Side-chain replacements in a nanobody directed at a FluMu prophage protein

The target was a bacterial Mu-like prophage FluMu N-terminal domain-containing protein, or possibly one domain of it: MAKELVKLKALGRIDYNGGVYIPGTEEDTFDCDPVEASRLKELGVAVDAVAAQVAPPPPPGPTAAALEAQKQKDLELQAQNDLLAKIAEAATREEIHDLLPESEPVDADFSARLTAAFQTRLAELEA

The starting binder was a nanobody, numbered here sequentially along its chain: QVQLVESGGGLVQPGGSLRLSCAASGFTFSRYAMSWVRQAPGEGFEWVSSITWFGFTIDGDSAKGRFTTSRDDAKNTLYLQMSNLQPEDTGVYYCATLGGRRRLGGGSSWGQGTQVTVSS

Structure prediction before any mutation:
């Protein structure tokens, strides 16, 4: 009678016709009669296994954690630029020495910019 | 567990030379700025020089033109080559990380020092 089945992919655990279908396993697709397939899709627990070419969901908006992370990154960049400016304006070897970090920065781009700023200003003060 | 061990001090006549060494362990030496500081008898500490992790030196006024600071990262060793020594250079010479230098008189970021005496 109803011989044309619909192939579905489970989005949650589905028990159907004595089978158990669990998403993310090798057995997460199954054949289903069209009426029940429509019901499972309407419930949001399965989709057509013939890869529905839906657009990806839009990215979520920024979370509070993501906004705080961006704020901290902006503060760090400002602090880096402030230090580079202070180095460029240093009038004495002692001021340069007081601005020097104890150790190499882990951020390679900042480390290179810092090194160049120190080398340039020290050369200017020795001239 | 930071260790800094100075050596190479001694008695020398005015105009003489000495080479100090500082053996470092317990940290990644090549990533740190290092300093030499000294203390004359009855005096406070005086910054002698610093050297960056990229090999550039910043000399204090007492060292400029007479002392050369260097490092060998493969040997975890800091050096101070002193020349044309004068009696006012007499004192105990300490090796420090830059942070230890900024906390003068304290911390495990200092060595025990090596005595330099310049006397006729």
């Amino acid at each position: 009678m109803a011989k044309e089945l619909v192939k579905l992919k489970a989005l949650g655990r589905i028990d159907y016709n004595g089978g158990v279908y669990i998403p993310g396993t090798e057995e997460d697709t199954f054949d289903c009669d069209p009426v029940e397939a429509s019901r499972l899709k309407e419930l949001g627990v399965a989709v057509d296994a013939v890869a529905a070419q839906v657009a990806p969901p839009p990215p979520p908006g920024p979370t509070a954690a993501a906004l705080e992370a961006q704020k901290q990154k902006d503060l760090e960049l400002q602090a880096q630029n402030d230090l580079l400016a202070k180095i460029a304006e240093a009038a004495t070897r002692e001021e340069i020495h007081d601005l020097l970090p104890e150790s190499e920065p882990v951020d390679a781009d900042f480390s290179a910019r810092l090194t160049a700023a120190f080398q340039t200003r020290l050369a200017e003060l020795e001239a | 567990q930071v260790q800094l061990v100075e050596s190479g001090g001694g008695l020398v006549q005015p105009g003489g030379s000495l080479r100090l060494s500082c053996a470092a362990s317990g940290f990644t030496f090549s990533r740190y700025a290092m300093s030499w500081v000294r203390q004359a008898p009855g005096e406070g500490f005086e910054w002698v020089s610093s050297i960056t992790w990229f090999g550039f030196t910043i000399d204090g006024d007492s060292a400029k033109g007479r002392f050369t600071t260097s490092r060998d990262d493969a040997k975890n060793t800091l050096y101070l080559q002193m020349s044309n020594l004068q009696p006012e250079d007499t004192g105990v010479y300490y090796c420090a990380t830059l942070g230890g230098r900024r906390r003068l008189g304290g911390g495990s970021s200092w060595g025990q020092g090596t005595q330099v005496t310049v006397s006729s």

All structures and binding outcomes described below were predicted computationally, and none was measured.

The first mutant, I58L/L98A, was predicted to impair binding to the target. In the binder's CDR3, Leu98 had rested against target His97, Leu100 and Glu102, whereas alanine only grazed Glu102. In CDR2, leucine at position 58 kept the contacts with target His97 and Leu122 but exchanged Arg93 for Ile96. Binder Arg102 also lost its hydrogen bonds to the target backbone. The shorter side chain at position 98 may have loosened CDR3, although the two replacements were not separated. The starting design remained the baseline.

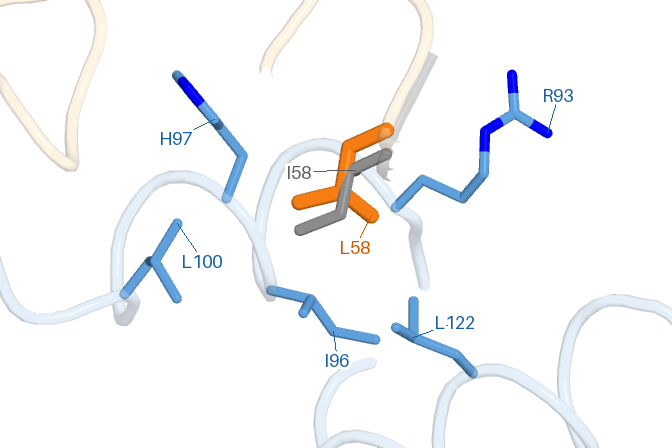
I58L among target Arg93, Ile96, His97, Leu100 and Leu122, with the old side chain in gray, the new one in orange and target residues in blue. Each close-up shows one of several predicted models, with close polar atoms joined by dashes; a bond that most other predictions lack is treated as absent in the text.

R101K was evaluated next and was predicted to bind more strongly than the baseline. Arg101 in CDR3 had lain against target His97, while lysine made only glancing contact with His97 and Glu102. Around it, binder Gly100 gained a backbone hydrogen bond with target Leu100, binder Ala33 met the same leucine, and binder Arg102 formed a salt bridge with target Asp98, although binder Leu98 lost its packing. The benefit therefore seemed to come from a rearranged loop more than from the lysine itself. R101K became the baseline.

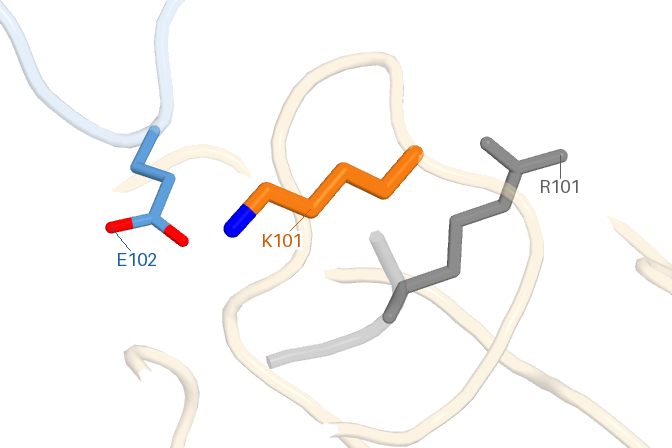
R101K beside target Glu102, with the previous binder superimposed on the new pose.

For R31T/Y32F in CDR1, the modelled consequence for complex formation was a loss. Threonine preserved the backbone-to-backbone hydrogen bond with target Glu104 but lacked the additional hydrogen bond and packing that Arg31 had made there. Phe32 retained the tyrosine's contact with target Ser103 and added Glu102, while binder Gly100 lost its backbone bond. A looser hold on Glu104 was a plausible cause, and neither replacement was kept.

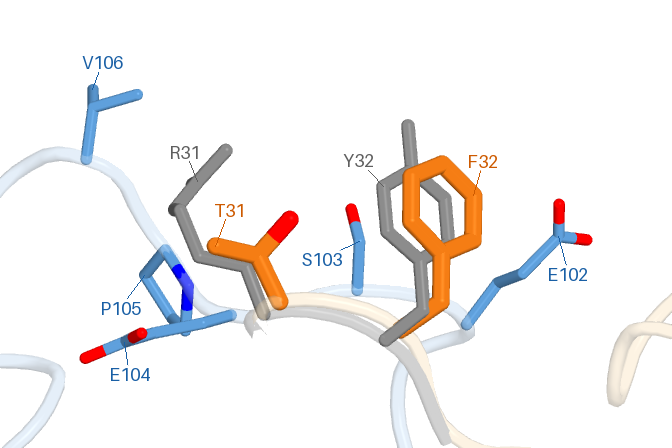
R31T/Y32F alongside the target segment from Glu102 to Val106.

R102E weakened predicted binding. Arg102 in CDR3 had contacted target Glu94 and paired with Asp98, whereas glutamate found no lasting partner. Binder Leu98 regained some packing and Ile58 reached target Leu122, but the binder's Gly100 bond disappeared. A negative charge was probably unwelcome near this acidic face of the target helix, and arginine was retained.

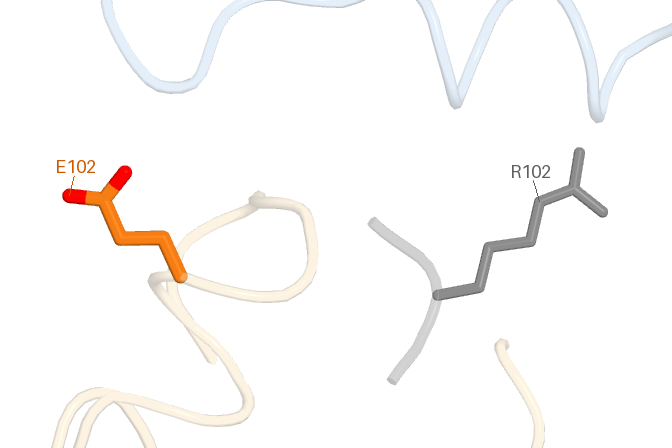
R102E with the previous binder superimposed on the new pose and no target residue near enough to be drawn.

The F54R mutant was computed to bind more weakly than the baseline. Phe54 in CDR2 had lain along a target helix at Thr115, Phe118 and Gln119, while arginine merely brushed Glu104, Ser111, Ala112 and Thr115. Target Leu100 also lost its contacts with binder Trp53 and Gly100. The long, flexible cation apparently failed to settle where the ring had been, and it was discarded.

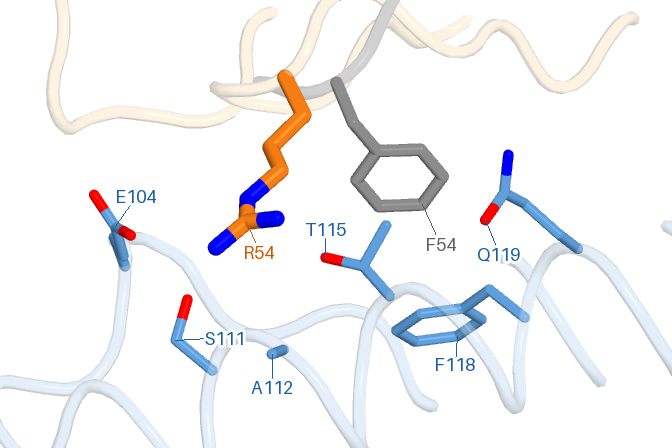
F54R with target Glu104, Ser111, Ala112, Thr115, Phe118 and Gln119.

The consequence of R31L was a loss in predicted affinity. Like threonine, leucine kept the backbone pairing with target Glu104 but gave up the arginine's other interactions with it. Binder Leu98 recovered its packing as Gly100 lost its bond. Because this replacement was made alone, it offered firmer evidence that the long, hydrogen-bonding side chain of Arg31 was useful. The baseline was unchanged.

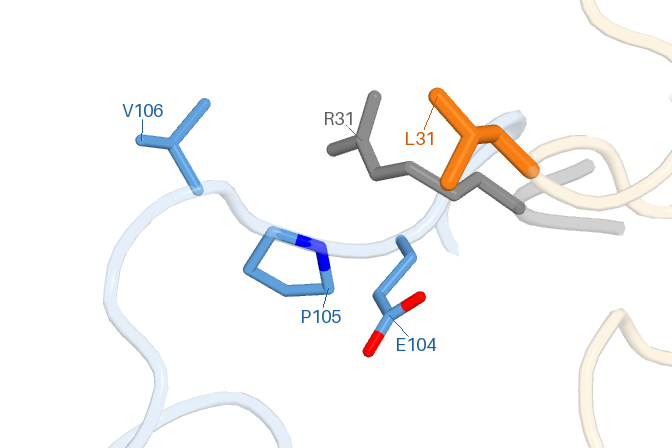
R31L beside target Glu104, Pro105 and Val106.

G107R impaired binding in the prediction. Gly107 in CDR3 had made marginal contact with target Glu102, and arginine made none that persisted. The only other change was a new contact between binder Ile58 and target Leu122, so the contacts did not explain the result. Glycine was kept.

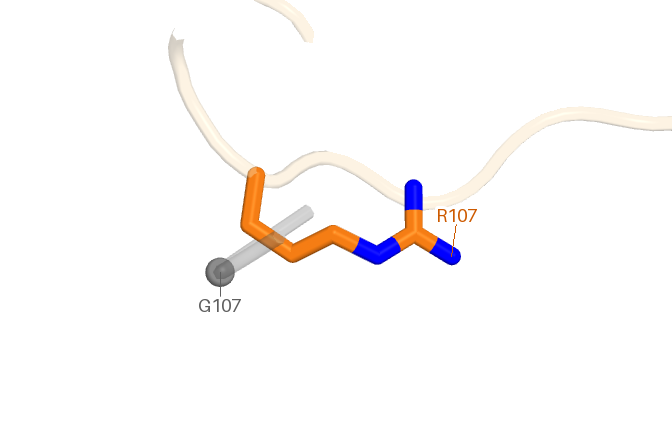
G107R, with no target residue within drawing range.

On evaluation, R31T/I58N was expected to bind far more weakly than the baseline. Binder Arg31 had engaged target Glu104, and binder Ile58 had leaned on target His97, but the mutant could not be placed reliably on the target, so its contacts could not be interpreted. Removing the arginine while making position 58 polar may have weakened separate parts of the interface at once. The pair was rejected.

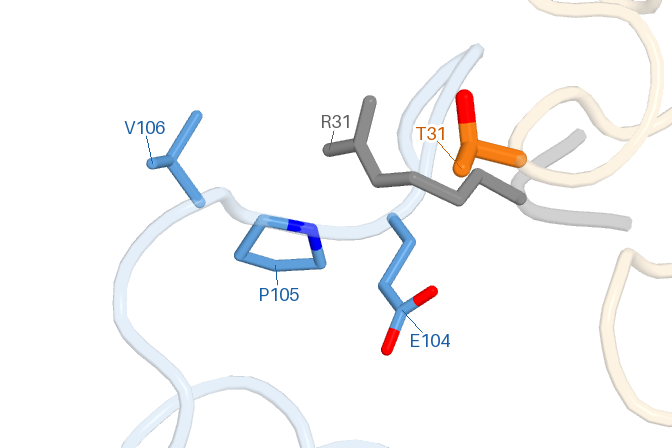
R31T with target Glu104, Pro105 and Val106.

For A33S/I58Q, the computed effect on complex formation was a large loss. Serine in CDR1 preserved the backbone bond to target Glu102 but not the alanine's contact with Leu100. Gln58 stayed against target His97 and added a hydrogen bond to it, yet that histidine lost its packing with binder Trp47 and its hydrogen bond with binder Ser50. Binder Thr52 also parted from target Leu100. The polar replacements appeared to disturb more than they supplied, though their shares could not be distinguished, and neither was kept.

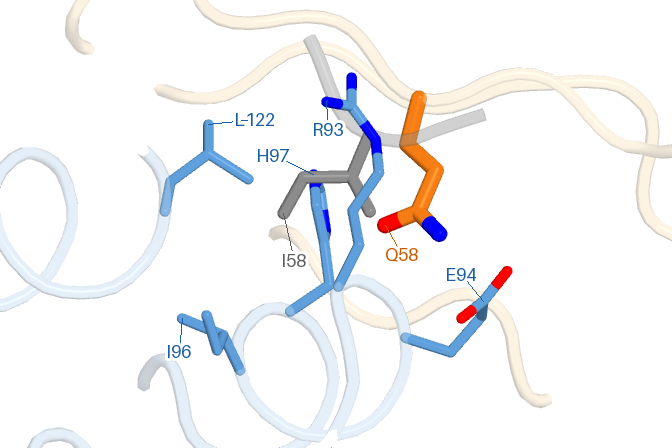
I58Q among target Arg93, Glu94, Ile96, His97 and Leu122.

F54L/G107E greatly impaired modelled binding. Leu54 reached target Thr115 but no longer Phe118 or Gln119, and Glu107 lacked even the glycine's faint contact with target Glu102. Binder Trp53 and Gly100 again lost target Leu100. Both positions had already responded poorly to arginine, so either replacement could have contributed, and the baseline stood.

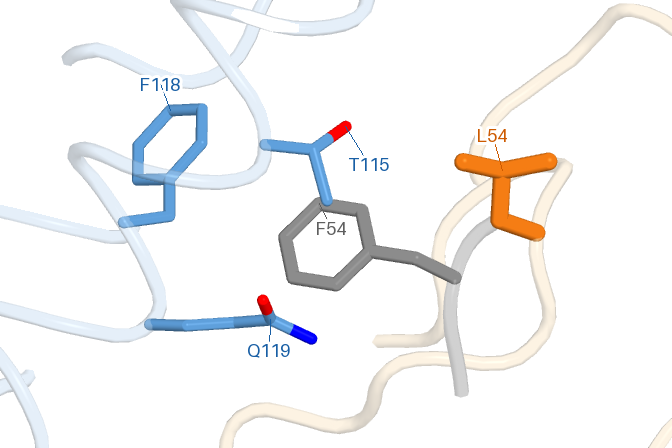
F54L beside target Thr115, Phe118 and Gln119.

The F54W mutant was predicted to bind less strongly than the baseline. Tryptophan retained target Thr115 and Phe118 and traded Gln119 for Leu100, whose backbone bond with binder Gly100 was lost. An aromatic ring was thus not sufficient in itself, and the bulkier indole may have shifted neighbouring residues. Phe54 was retained.

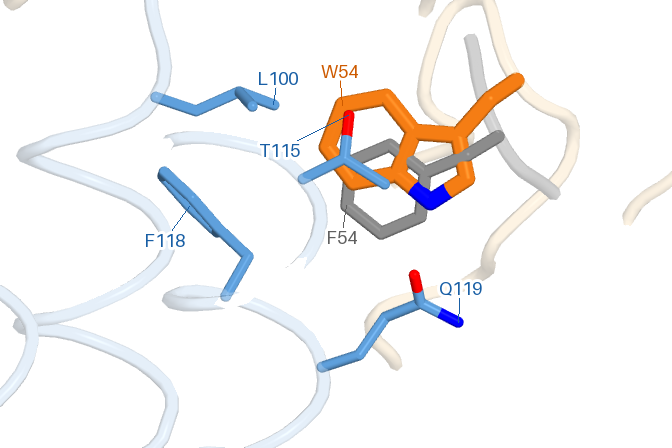
F54W with target Leu100, Thr115, Phe118 and Gln119.

W53H/D59W in CDR2 brought a large loss in predicted binding. Trp53 had spanned target Leu100, Pro101, Ser103, Glu104, Pro105 and Leu114, of which histidine kept only Glu104. Binder Arg31, Ala33 and Phe54 also lost interactions. Trp59 made a backbone hydrogen bond to target Arg93, which aspartate had scarcely reached. Removal of the broad indole surface at position 53 was the likelier cause, but no mutant isolated it. Both replacements were dropped.

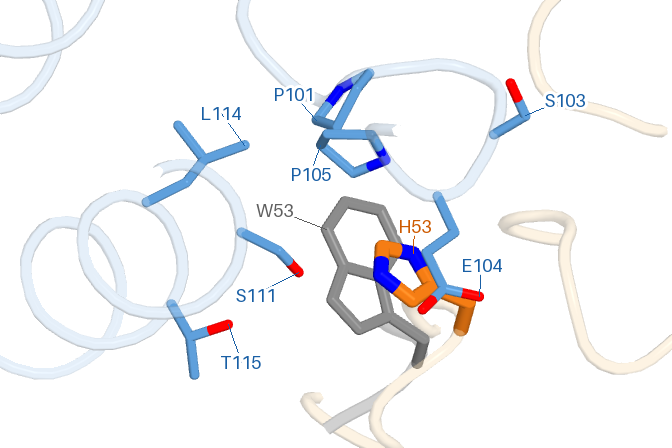
W53H among target Pro101, Ser103, Glu104, Pro105, Ser111, Leu114 and Thr115.

F56L/L98M improved predicted binding to the target. In CDR2, Leu56 kept the phenylalanine's contacts with target Gln119 and Leu122 and added Phe118. In CDR3, where Leu98 had only skimmed target Glu102, methionine lay across His97, Leu100, Pro101 and Glu102. Binder Trp47 gained target Arg93 and Glu94, binder Ile58 moved from target His97 to Ile96, and binder Ala33 and Trp53 released target Leu100. The new hydrophobic side chains probably fitted these surfaces more closely, although neither could be credited alone. Both joined R101K in the new baseline.

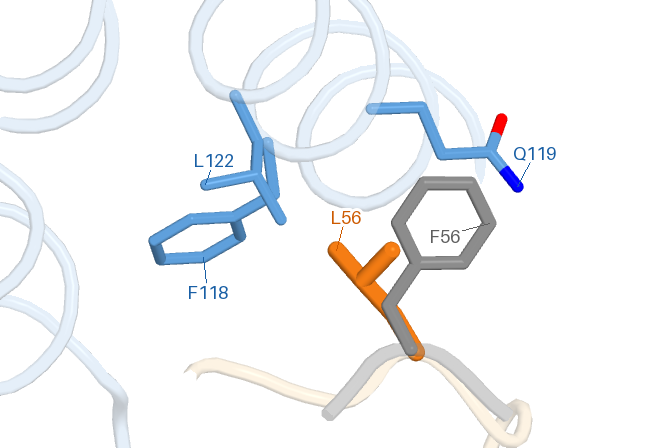
F56L beside target Phe118, Gln119 and Leu122.

Y32G/G99L was then evaluated and was computed to bind more weakly than this baseline. Tyr32 in CDR1 had covered target Glu102 and Ser103, which glycine hardly reached. Leu99 in CDR3 gained a contact with target Glu102 that Gly99 had lacked. This may not have compensated for the missing ring, or the exchange of glycines may have altered the flexibility of either loop. Neither replacement was carried forward.

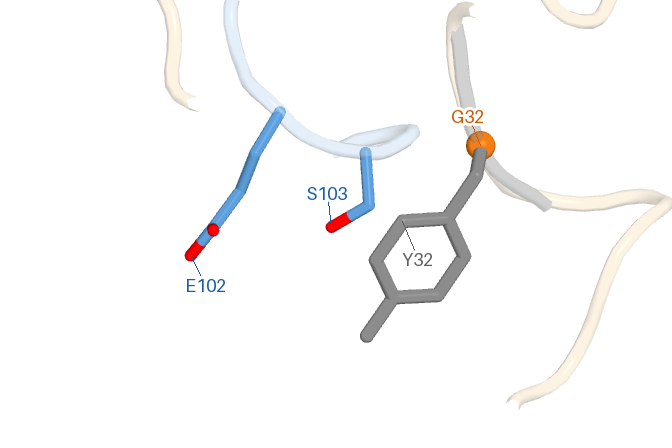
Y32G next to target Glu102 and Ser103.

For G100N, the prediction showed essentially no difference in complex formation. In this baseline, binder Gly100 no longer had a stable contact with the target, and asparagine made none either. The backbone bond lost in so many earlier mutants was evidently dispensable here. The baseline kept glycine.

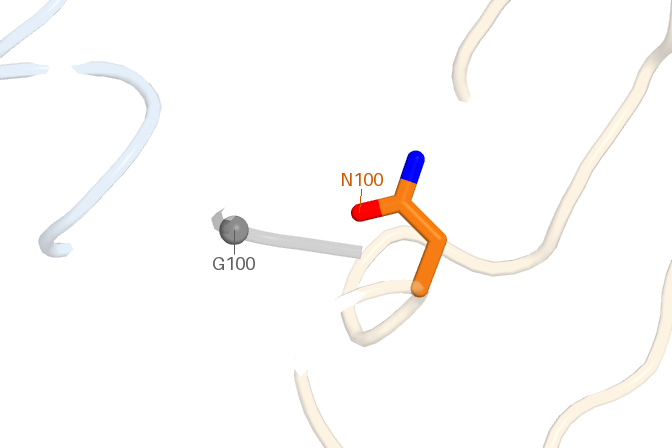
G100N with the previous binder overlaid on the new pose and no target residue close enough to be shown.

F54D left predicted binding about where it was. Aspartate gave up the ring's packing against target Thr115, Phe118 and Gln119 and formed a hydrogen bond to Thr115. That bond may have offset the loss, or binder Leu56, now against target Phe118, may have made the ring less necessary than in the earlier baseline. Phenylalanine was kept, but it could not be regarded as essential.

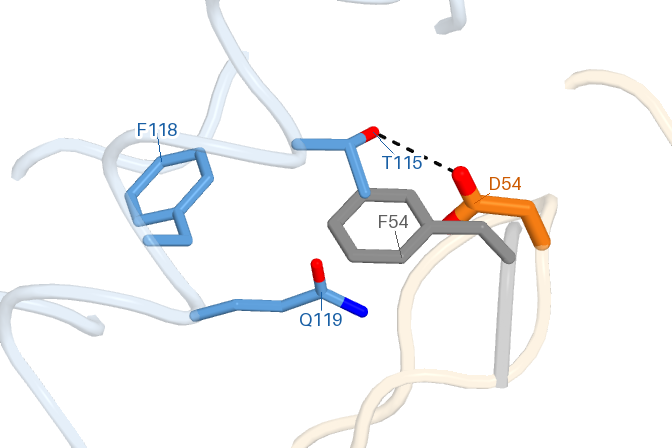
F54D with target Thr115, Phe118 and Gln119.

The R102H mutant was expected to bind about as strongly as the baseline. Arg102 had formed salt bridges with target Glu94 and Asp98, whereas histidine had no persistent contact, and binder Met98 lost target His97 and Leu100. This tolerance suggested that R102E had suffered more from its negative charge than from the missing salt bridge, although the two were tested on different baselines. Arginine was retained.

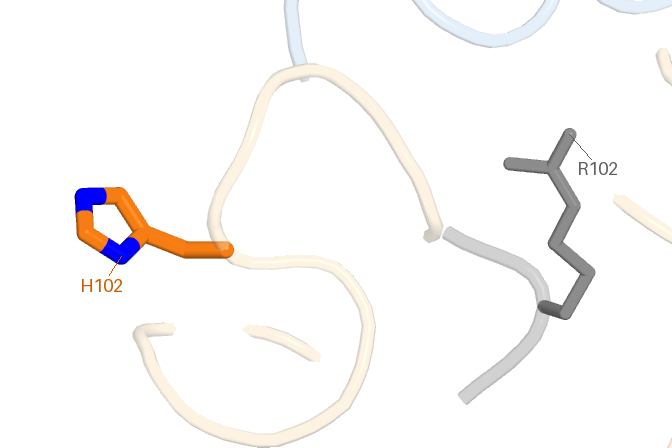
R102H with the previous binder overlaid on the new pose and no target residue within drawing range.

The best design overall was R101K/F56L/L98M, which had a confidently modelled interface and was predicted to bind far better than the starting nanobody. Its sequence was: QVQLVESGGGLVQPGGSLRLSCAASGFTFSRYAMSWVRQAPGEGFEWVSSITWFGLTIDGDSAKGRFTTSRDDAKNTLYLQMSNLQPEDTGVYYCATMGGKRRLGGGSSWGQGTQVTVSS

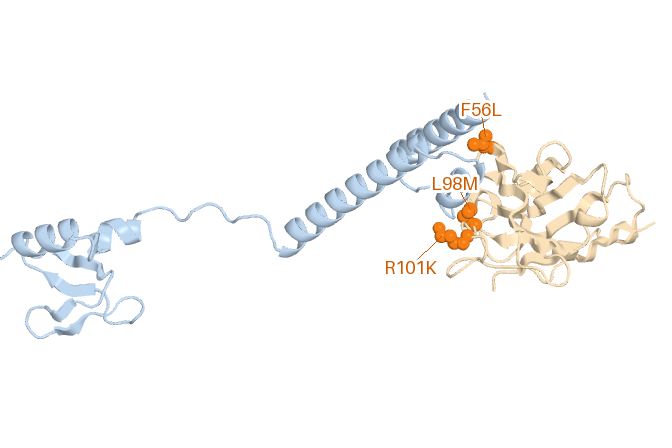
The final complex, with the target in pale blue, the binder in pale orange and the side chains of R101K/F56L/L98M as orange spheres.

Taken together, the predictions favored a binder that held the target loop from Leu100 to Pro105 and covered the helices beside it. On the loop, binder Arg31 and Ala33 paired with the backbone of target Glu104 and Glu102, the arginine side chain reinforced that hold, and the rings of binder Tyr32 and Trp53 supplied packing. Target His97 was hydrogen-bonded by binder Trp47 and Ser50, and target Arg93 paired with binder Asp61, although these binder positions were never varied. The preferred hydrophobic set in the binder was Leu56, Ile58 and Met98, and lysine was favored over arginine at position 101.

In the best design, the binder tolerated aspartate at position 54, asparagine at 100 or histidine at 102. The predictions disfavored leucine at 31, arginine or tryptophan at 54, glutamate at 102 near the target's acidic helix, and arginine at 107. They also argued against shrinking Tyr32, Trp53 or the side chain at 98, against polar residues at 58 and against the F54L/G107E pair, with the caution that this evidence came only from double mutants.